Reshaping a minibinder against an MmcQ/YjbR family protein

The starting design was a helical minibinder of 66 residues, modelled lying across the loops and strands of an MmcQ/YjbR family DNA-binding protein from Bacillota.

Target sequence: MQYEEIRAYCLDKQGAMETFPFGDDVAVMKIGNKMFALLSHRDGISHISLKCEPDVSEVLREQYAAIKPGYHLNKRHWNTVELDETIPAEEIIGMVDRSYNLVFKSLKKAEREAISAFKCYR

Starting design: GISEEAKEKLKEYFKKKFKDEEDIDLKNIYSEIDSGNLEKFKENFRKIGMLSYFAKSINEIVKKYQ

In silico complex, binder last:
């Protein structure tokens, strides 16, 4: 799955915003004030960092060599995925969905309600 | 290596930069600074795409307090 496809998938999530708080080399996907994906593309290599429950994060790292702990991120809850085409696209999409849902559930009630209300116009 | 004063200034810098960032592991950042392995510290920022943002400040702090 290519960088542009994953970027588009992240941005299709309800309430998702692309931000650049740490410069142009990493796109930080947010809902509310919280990150759910960090996307980078440099020298032909793409990475995506995603939030996941700790036990699932460990299983994914054991299953896929391209998945490493999220360095300088909370390693129990963040994985960094190299997009080297060894991971099926549906698995990457599932990891994005899982990260989005975890972060959505962690938002304050007012933020969740604002995002859900926007969804009613689809 | 990295002088003890440079280590303290780096920790102060990142504490300010990541204030209220719950997903950033400041304890790990401090541990890597304390190790004195500047190249590993920088590489771990590169892996999440943040090195270009921080590199100049890291180098300036290390040089100033060397």
């Amino acid at each position: 799955m290519q960088y542009e496809e994953i970027r588009a998938y992240c941005l299709d999530k309800q309430g998702a915003m692309e931000t650049f708080p740490f410069g142009d080399d990493v796109a930080v996907m947010k809902i509310g004030n919280k990150m759910f994906a960090l996307l980078s593309h440099r020298d032909g290599i793409s990475h995506i960092s995603l939030k996941c429950e700790p036990d699932v994060s460990e299983v994914l790292r054991e299953q896929y060599a391209a998945i490493k702990p999220g360095y300088h991120l909370n390693k129990r809850h963040w994985n960094t995925v190299e997009l080297d085409e060894t991971i099926p696209a549906e698995e990457i999409i599932g990891m994005v969905d899982r990260s989005y849902n975890l972060v959505f559930k962690s938002l304050k009630k007012a933020e969740r309600e604002a995002i859900s209300a926007f969804k009613c116009y689809r | 290596g990295i002088s003890e004063e440079a280590k303290e200034k780096l920790k102060e810098y990142f504490k300010k930069k990541f204030k209220d960032e719950e997903d950033i592991d400041l304890k790990n950042i401090y541990s890597e600074i304390d190790s004195g392995n500047l190249e590993k510290f920088k590489e771990n920022f590169r892996k999440i795409g943040m090195l270009s943002y921080f590199a100049k400040s890291i180098n300036e702090i290390v040089k100033k307090y060397q």

The binder sat around two target loops. Its first and fourth helices gathered about target F22, while its second and third surrounded target H72. Between these patches, the loop after helix 1 ran alongside target H72 and N74, hydrogen bonding backbone to backbone.

Each swap was judged by how a model rated the predicted interface, so structures and outcomes alike were computed, not measured. Every candidate was made from the best design so far, called the working design, and compared with it. Residues belong to the binder unless marked as the target's.

Candidate 1. M50R replaced a helix 4 methionine that rested against target F22. The prediction showed a large loss, and the binder could no longer be placed reliably. A charged arginine was probably a poor substitute for a nonpolar side chain in the cluster around that ring.

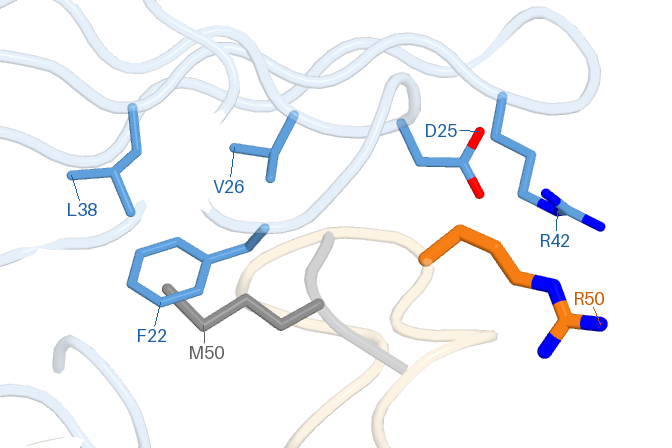
M50R laid onto the earlier design's pose, with the old side chain gray, the new one orange, and target F22, D25, V26, L38 and R42 blue. In every panel, a dashed line is a polar contact in that particular model; only those that persist from model to model count as bonds in the text.

Candidate 2. D25I changed a loop aspartate whose backbone hydrogen bonded to that of target H72. It came out far behind in the prediction, with no dependable binding pose. Isoleucine has the same backbone groups, so the aspartate side chain may have mattered by shaping the loop or complementing nearby target K75.

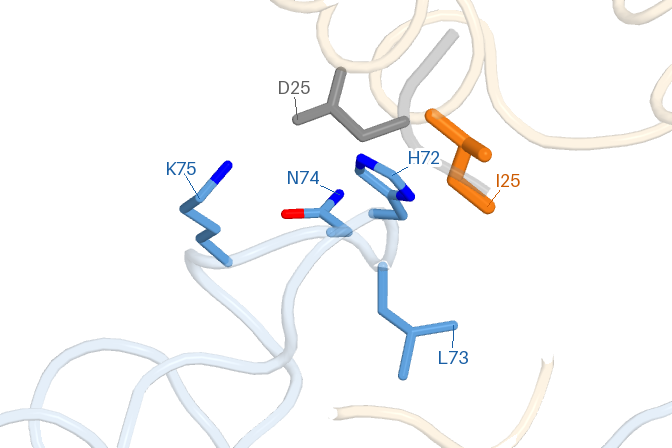
D25I laid onto the earlier design's pose, beside target H72, L73, N74 and K75.

Candidate 3. E22Q/N28S/I29M altered the loop's salt bridge to target K34 and, on helix 2, a hydrogen bond to target K75 and packing against target H72. The prediction was about level, and the swaps were not kept. Q22 hydrogen bonded to target K34, S28 only grazed target K75, and M29 still met target H72. Similar contacts apparently stood in for most of the old ones.

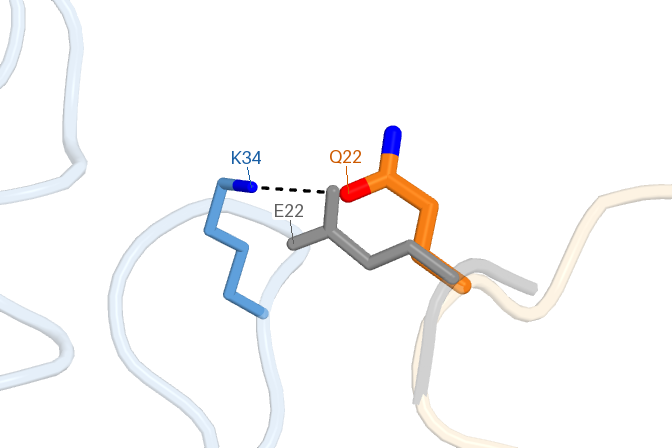
E22Q shown with target K34.

Candidate 4. G49K put a lysine in the loop between helices 3 and 4, where glycine had just brushed target D25, V26 and S40. The swap was predicted to be harmful. No trustworthy pose emerged, but the turn may have needed glycine's small size or backbone freedom.

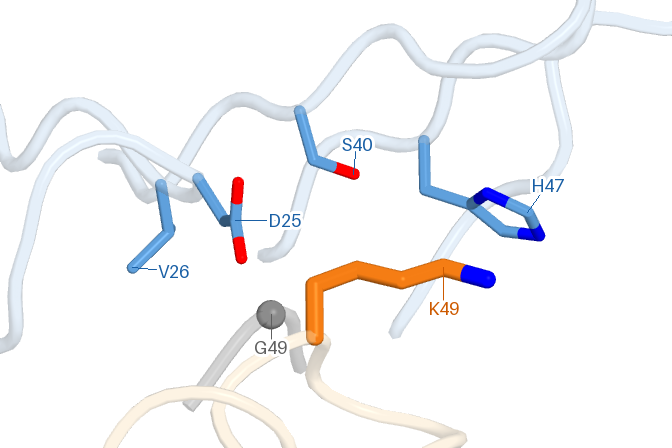
G49K near target D25, V26, S40 and H47.

Candidate 5. F18W enlarged a helix 1 ring that leaned on target F22. The result was a predicted loss, with the binder's placement left uncertain. Tryptophan, though also aromatic, was perhaps too bulky for the space that phenylalanine filled.

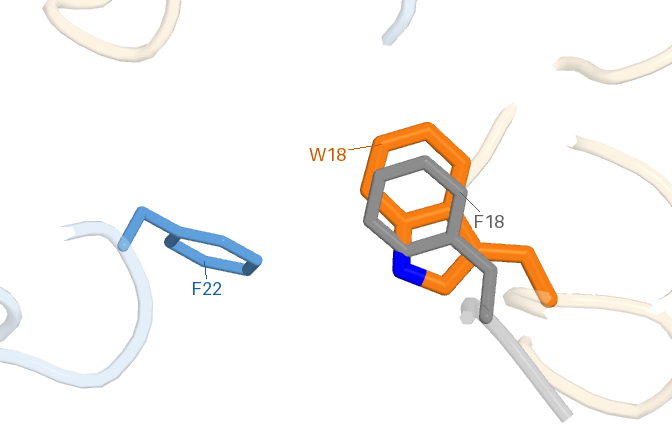
F18W next to target F22.

Candidate 6. I29V/F45A/S52Y shrank two side chains that contacted target H72 from helices 2 and 3, and replaced a helix 4 serine hydrogen bonded to target D25. This candidate fell far behind in the prediction and had no convincing pose. Lost packing or crowding by tyrosine could have been responsible, but their effects could not be separated.

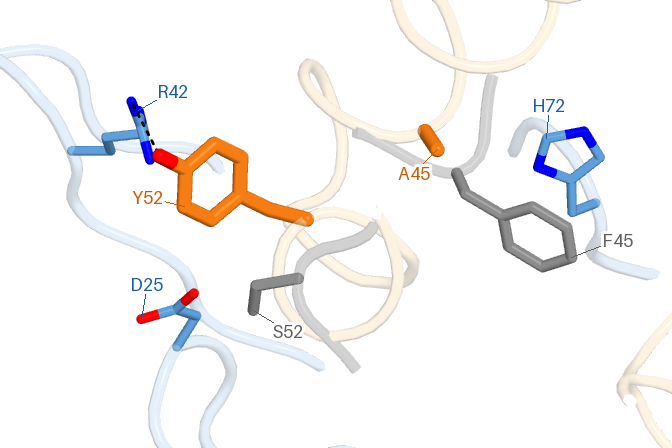
S52Y and F45A with target D25, R42 and H72.

Candidate 7. F45W placed a larger ring on helix 3, where phenylalanine lay against target H72. It was predicted to be harmless but offered no advantage, and was left behind. W45 kept that contact, while F54 lost touch with target F22. Position 45 seemed to have room for either aromatic.

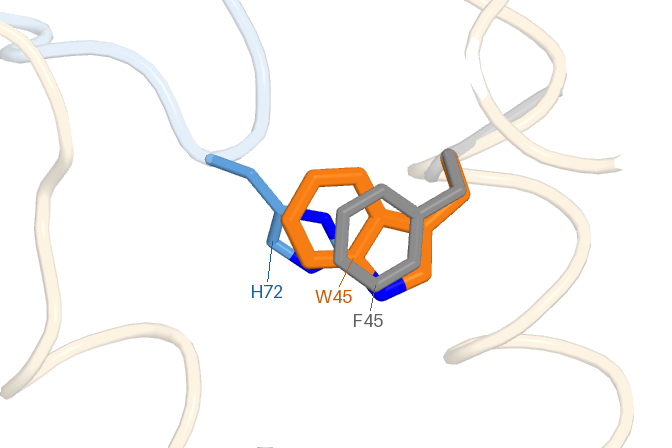
F45W beside target H72.

Candidate 8. D23F replaced a loop aspartate that formed a salt bridge with target K51, hydrogen bonded to target W78 and the backbone of target N74, and nestled against target M35 and W78. A large predicted loss followed, without a reliable pose. The likely reason was that phenylalanine could supply neither the charge nor a side-chain hydrogen bond.

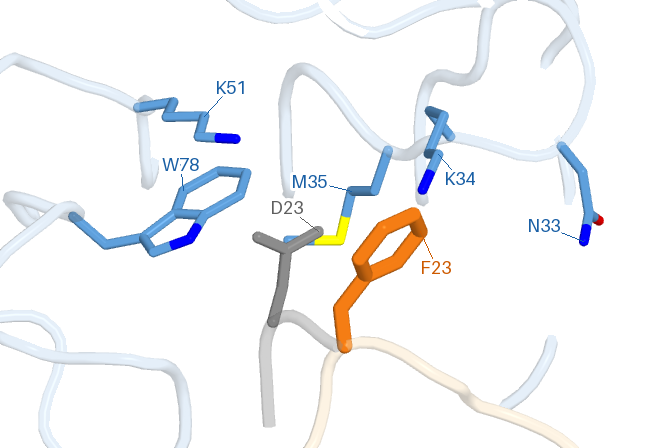
D23F among target N33, K34, M35, K51 and W78.

Candidate 9. I24V trimmed a loop residue that only skimmed target H72 and L73. The prediction hardly moved, so the starting sequence remained the working design. Valine made the same faint contacts, suggesting that the extra carbon had contributed little.

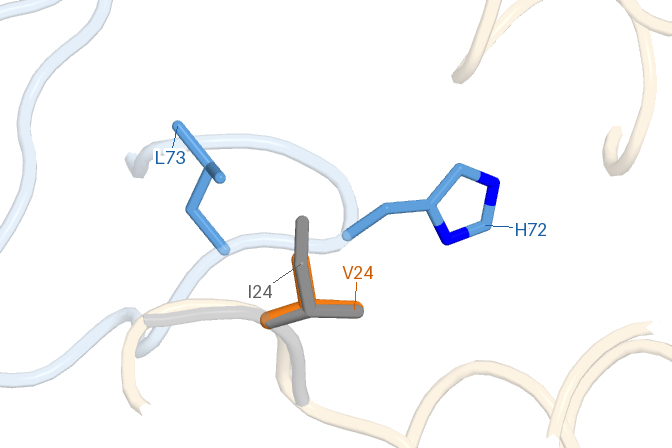
I24V near target H72 and L73.

Candidate 10. N28D/F41L/S52G changed residues on helices 2, 3 and 4 that, respectively, hydrogen bonded to target K75, pressed on target H72 and hydrogen bonded to target D25. It came out about even in the prediction and was not adopted. D28 gained a salt bridge to target K75, while L41 and G52 scarcely reached their partners. Either all the effects were small or they cancelled.

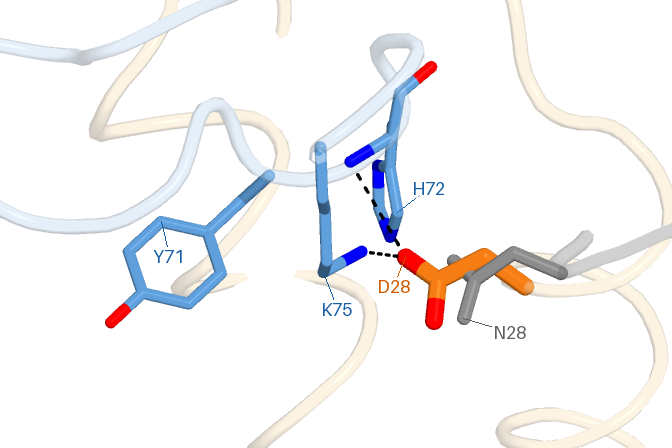
N28D with target Y71, H72 and K75.

Candidate 11. F41L alone replaced the helix 3 phenylalanine that pressed on target H72. It came out far ahead in the prediction and became the working design. Leucine hardly touched the histidine, so the contacts did not explain the gain; perhaps a smaller side chain let the helices settle better. By comparison, N28D, S52G or both had apparently masked this benefit in candidate 10.

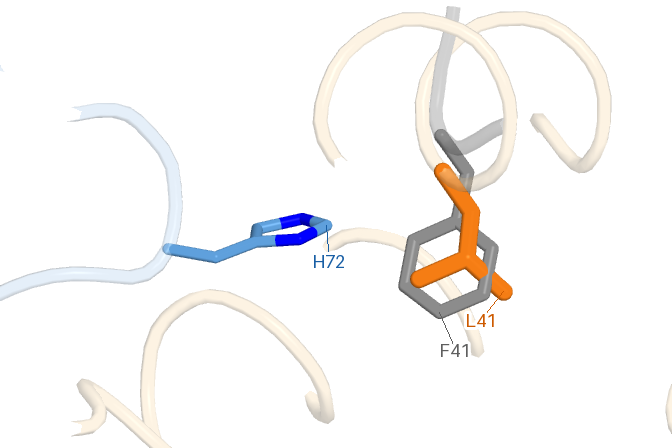
F41L beside target H72.

Candidate 12. N28E/K47H/N59D changed the asparagine hydrogen bonded to target K75, a helix 3 lysine that lay on target Y71 and bonded through its backbone to target R42, and a helix 4 residue with no lasting target contact. The set brought a predicted gain and was carried forward. E28 formed a salt bridge with target K75, contacted target H72 and hydrogen bonded to its backbone. The binder's D25 also paired with target K75. H47 kept the lysine's contacts, added packing against target K68 and T80, and hydrogen bonded to target T80 and the backbone of target P69. Better charge pairing and a snugger ring plausibly helped, though no single swap could be credited.

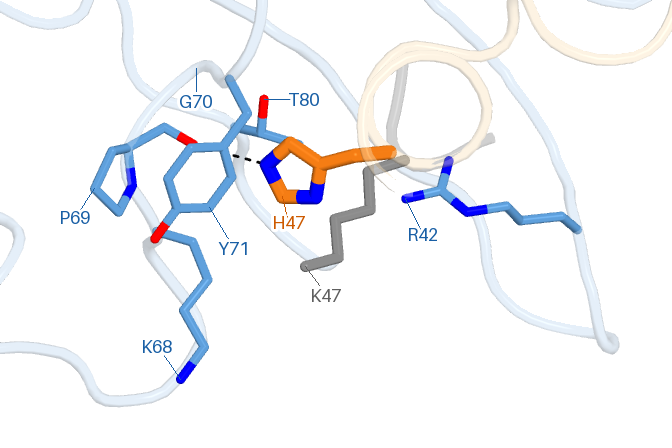
K47H among target R42, K68, P69, G70, Y71 and T80.

Candidate 13. D23N/E28R/I48V altered the acids paired with target K51 and K75, and shortened a helix 3 isoleucine resting on target L73. The combination was predicted to be very harmful. N23 kept its hydrogen bonds but lost the salt bridge, R28 brought positive charge close to target K75, and the binder's D25 lost its bridge to that lysine. Since V48 still reached target L73, disrupted charge pairing seemed the likelier cause, though it was not isolated.

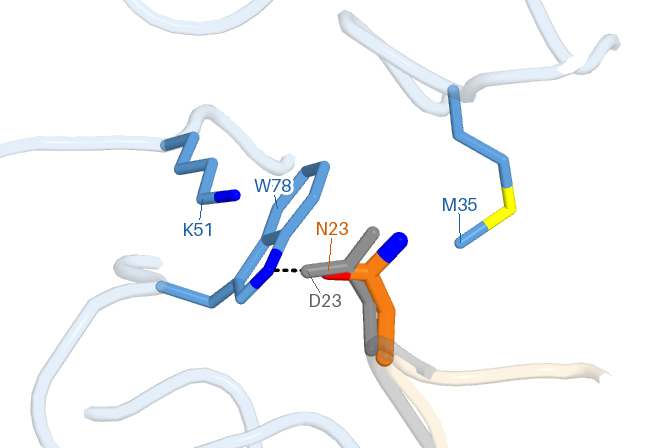
D23N with target M35, K51 and W78.

Candidate 14. D23F was tried in the updated working design, where the aspartate still engaged target K51, N74 and W78. Again the predicted loss was large. This time the ring was modelled against target F22, M35, L73 and W78, with the backbone bond intact, but the salt bridge to target K51 and hydrogen bond to target W78 were gone. Extra nonpolar contact apparently could not replace those polar interactions.

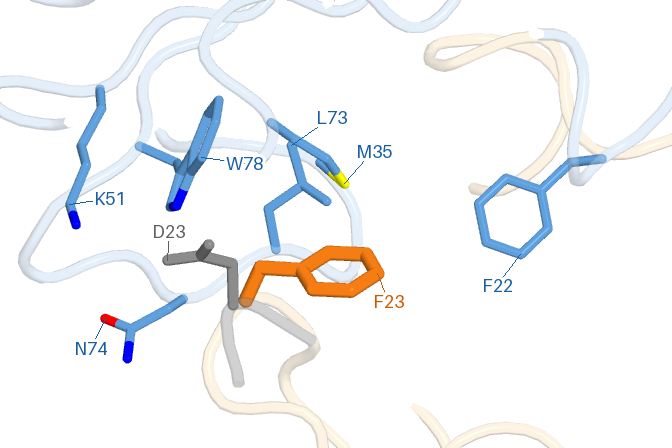
D23F among target F22, M35, K51, L73, N74 and W78.

Candidate 15. E21Y replaced a loop glutamate that made only glancing contact with target F22, K30 and M35. The swap was predicted to be helpful and joined the working design. Tyrosine settled against those residues and target P21, and hydrogen bonded to target K30. Its ring probably covered nonpolar surface that glutamate had left unused, while its hydroxyl suited the lysine. Unlike the ring at position 23, it displaced no salt bridge.

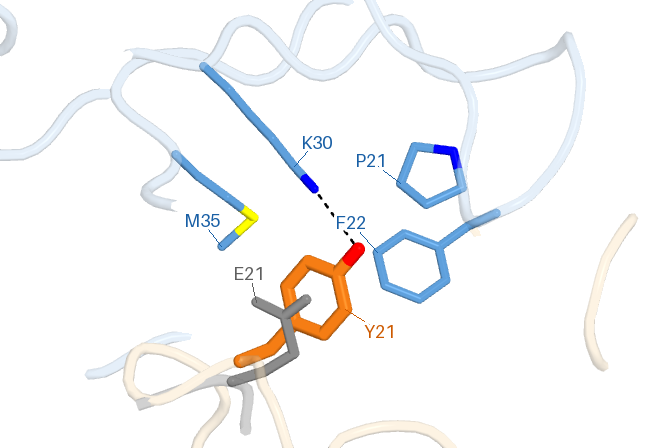
E21Y with target P21, F22, K30 and M35.

Candidate 16. I48K introduced a charge where isoleucine rested on target L73. The prediction put it far behind. Lysine lay along target Y71 and L73 and hydrogen bonded to target T80, but the binder's H47 lost its packing with target K68 and its bond to target P69. The bridge from the binder's D25 to target K75 also broke. A long, charged side chain likely disturbed this largely nonpolar spot and its neighbours.

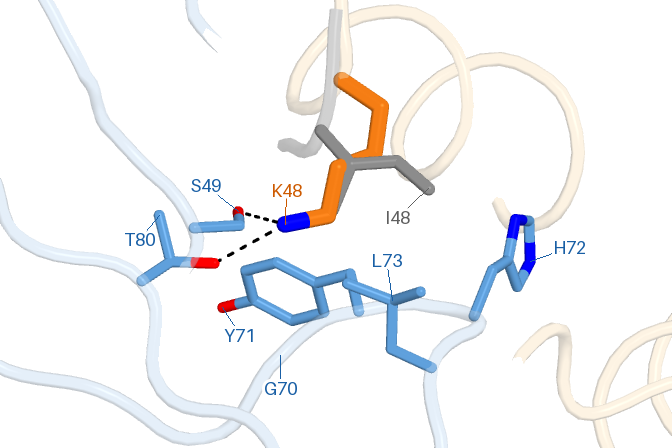
I48K among target S49, G70, Y71, H72, L73 and T80.

Candidate 17. N44D turned an amide into an acid on helix 3, where it sat against target Y71 and H72. This gave a predicted loss. D44 kept both contacts, but bonding around target H72 shifted: E28 and L41 gained hydrogen bonds to it while E32 lost one, and the binder's D25 no longer bridged to target K75. Another negative charge may have unsettled an already acidic cluster.

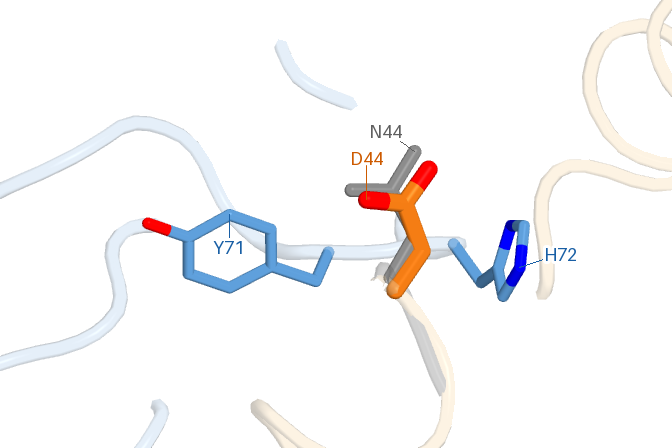
N44D beside target Y71 and H72.

Candidate 18. Y53L replaced a helix 4 tyrosine that covered target F22 and G23. It came out behind in the prediction. Leucine touched both and also target D25 and V26, yet the binder's D25 lost its bridge to target K75, and R46 its backbone bond to target R42. The flat ring may have seated the whole binder better than a branched chain did.

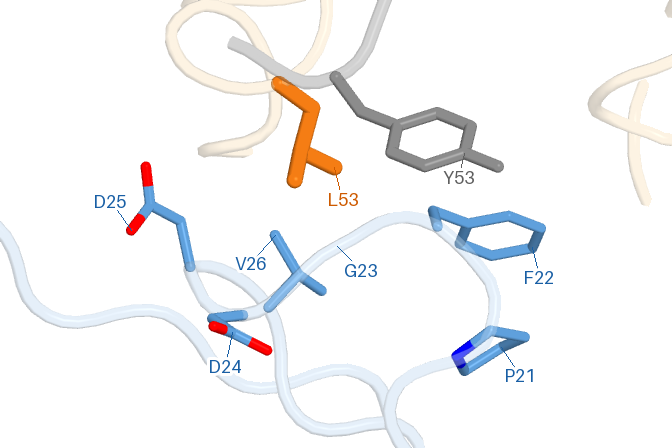
Y53L along target P21, F22, G23, D24, D25 and V26.

Candidate 19. G49Y put a ring at the loop glycine that lightly touched target D25, V26 and S40. The swap was predicted to be harmful. Tyrosine met target D25, S40 and H47, hydrogen bonding to that histidine, but the same links to target K75 and R42 disappeared as in candidate 18. As with lysine, a large side chain here probably strained the turn or displaced the binder.

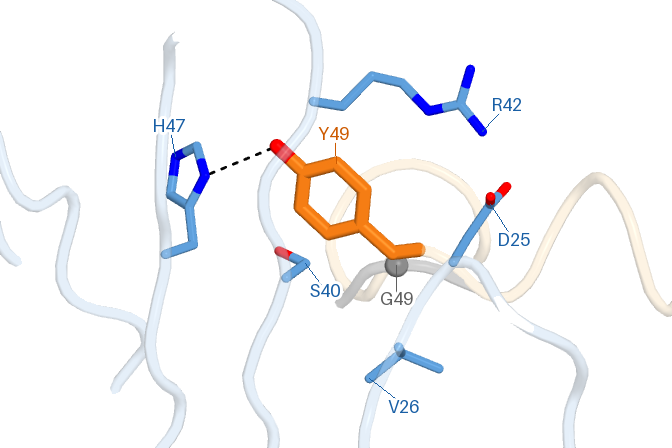
G49Y near target D25, V26, S40, R42 and H47.

The best design overall was candidate 15, which carried E21Y/N28E/F41L/K47H/N59D. It came out far ahead of the start in the prediction, with a confidently modelled interface.

Final design: GISEEAKEKLKEYFKKKFKDYEDIDLKEIYSEIDSGNLEKLKENFRHIGMLSYFAKSIDEIVKKYQ

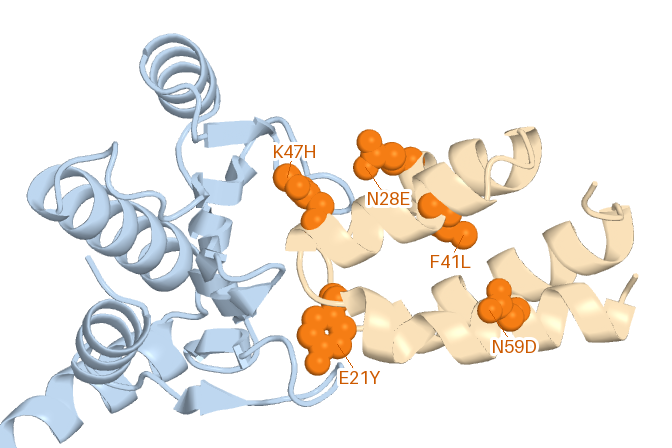
The whole final complex, with the target pale blue, the binder pale orange and the side chains that differ from the start as orange spheres.

So what did this target want from a binder? Around target F22, the predictions favored a nonpolar, mostly aromatic cluster of F18, M50, Y53 and F54, extended by Y21 toward target K30 and M35. They also favored acids facing the target's lysines: D23 for target K51, and D25 and E28 for target K75, with the binder's loop backbone bonded to the target's. Once the bridge from the binder's D25 had appeared, every candidate that fell behind lacked it, although that could have been a symptom of poorer seating.

Around target Y71, H72 and L73, the predictions favored leucine over phenylalanine at binder position 41, neutral N44 and nonpolar I48, and accepted either phenylalanine or tryptophan at 45. The binder's H47 fitted well there, though its support, like that for E28, came from a combined swap.

The predictions argued against positive charge at binder positions 48 and 50, and possibly 28; against hydrophobic replacements for the aspartates at 23 and 25; and against an acid at 44, tryptophan at 18, leucine at 53 or bulk in place of G49. Added contacts tended to be favored only when the existing salt bridges and hydrogen bonds survived alongside them.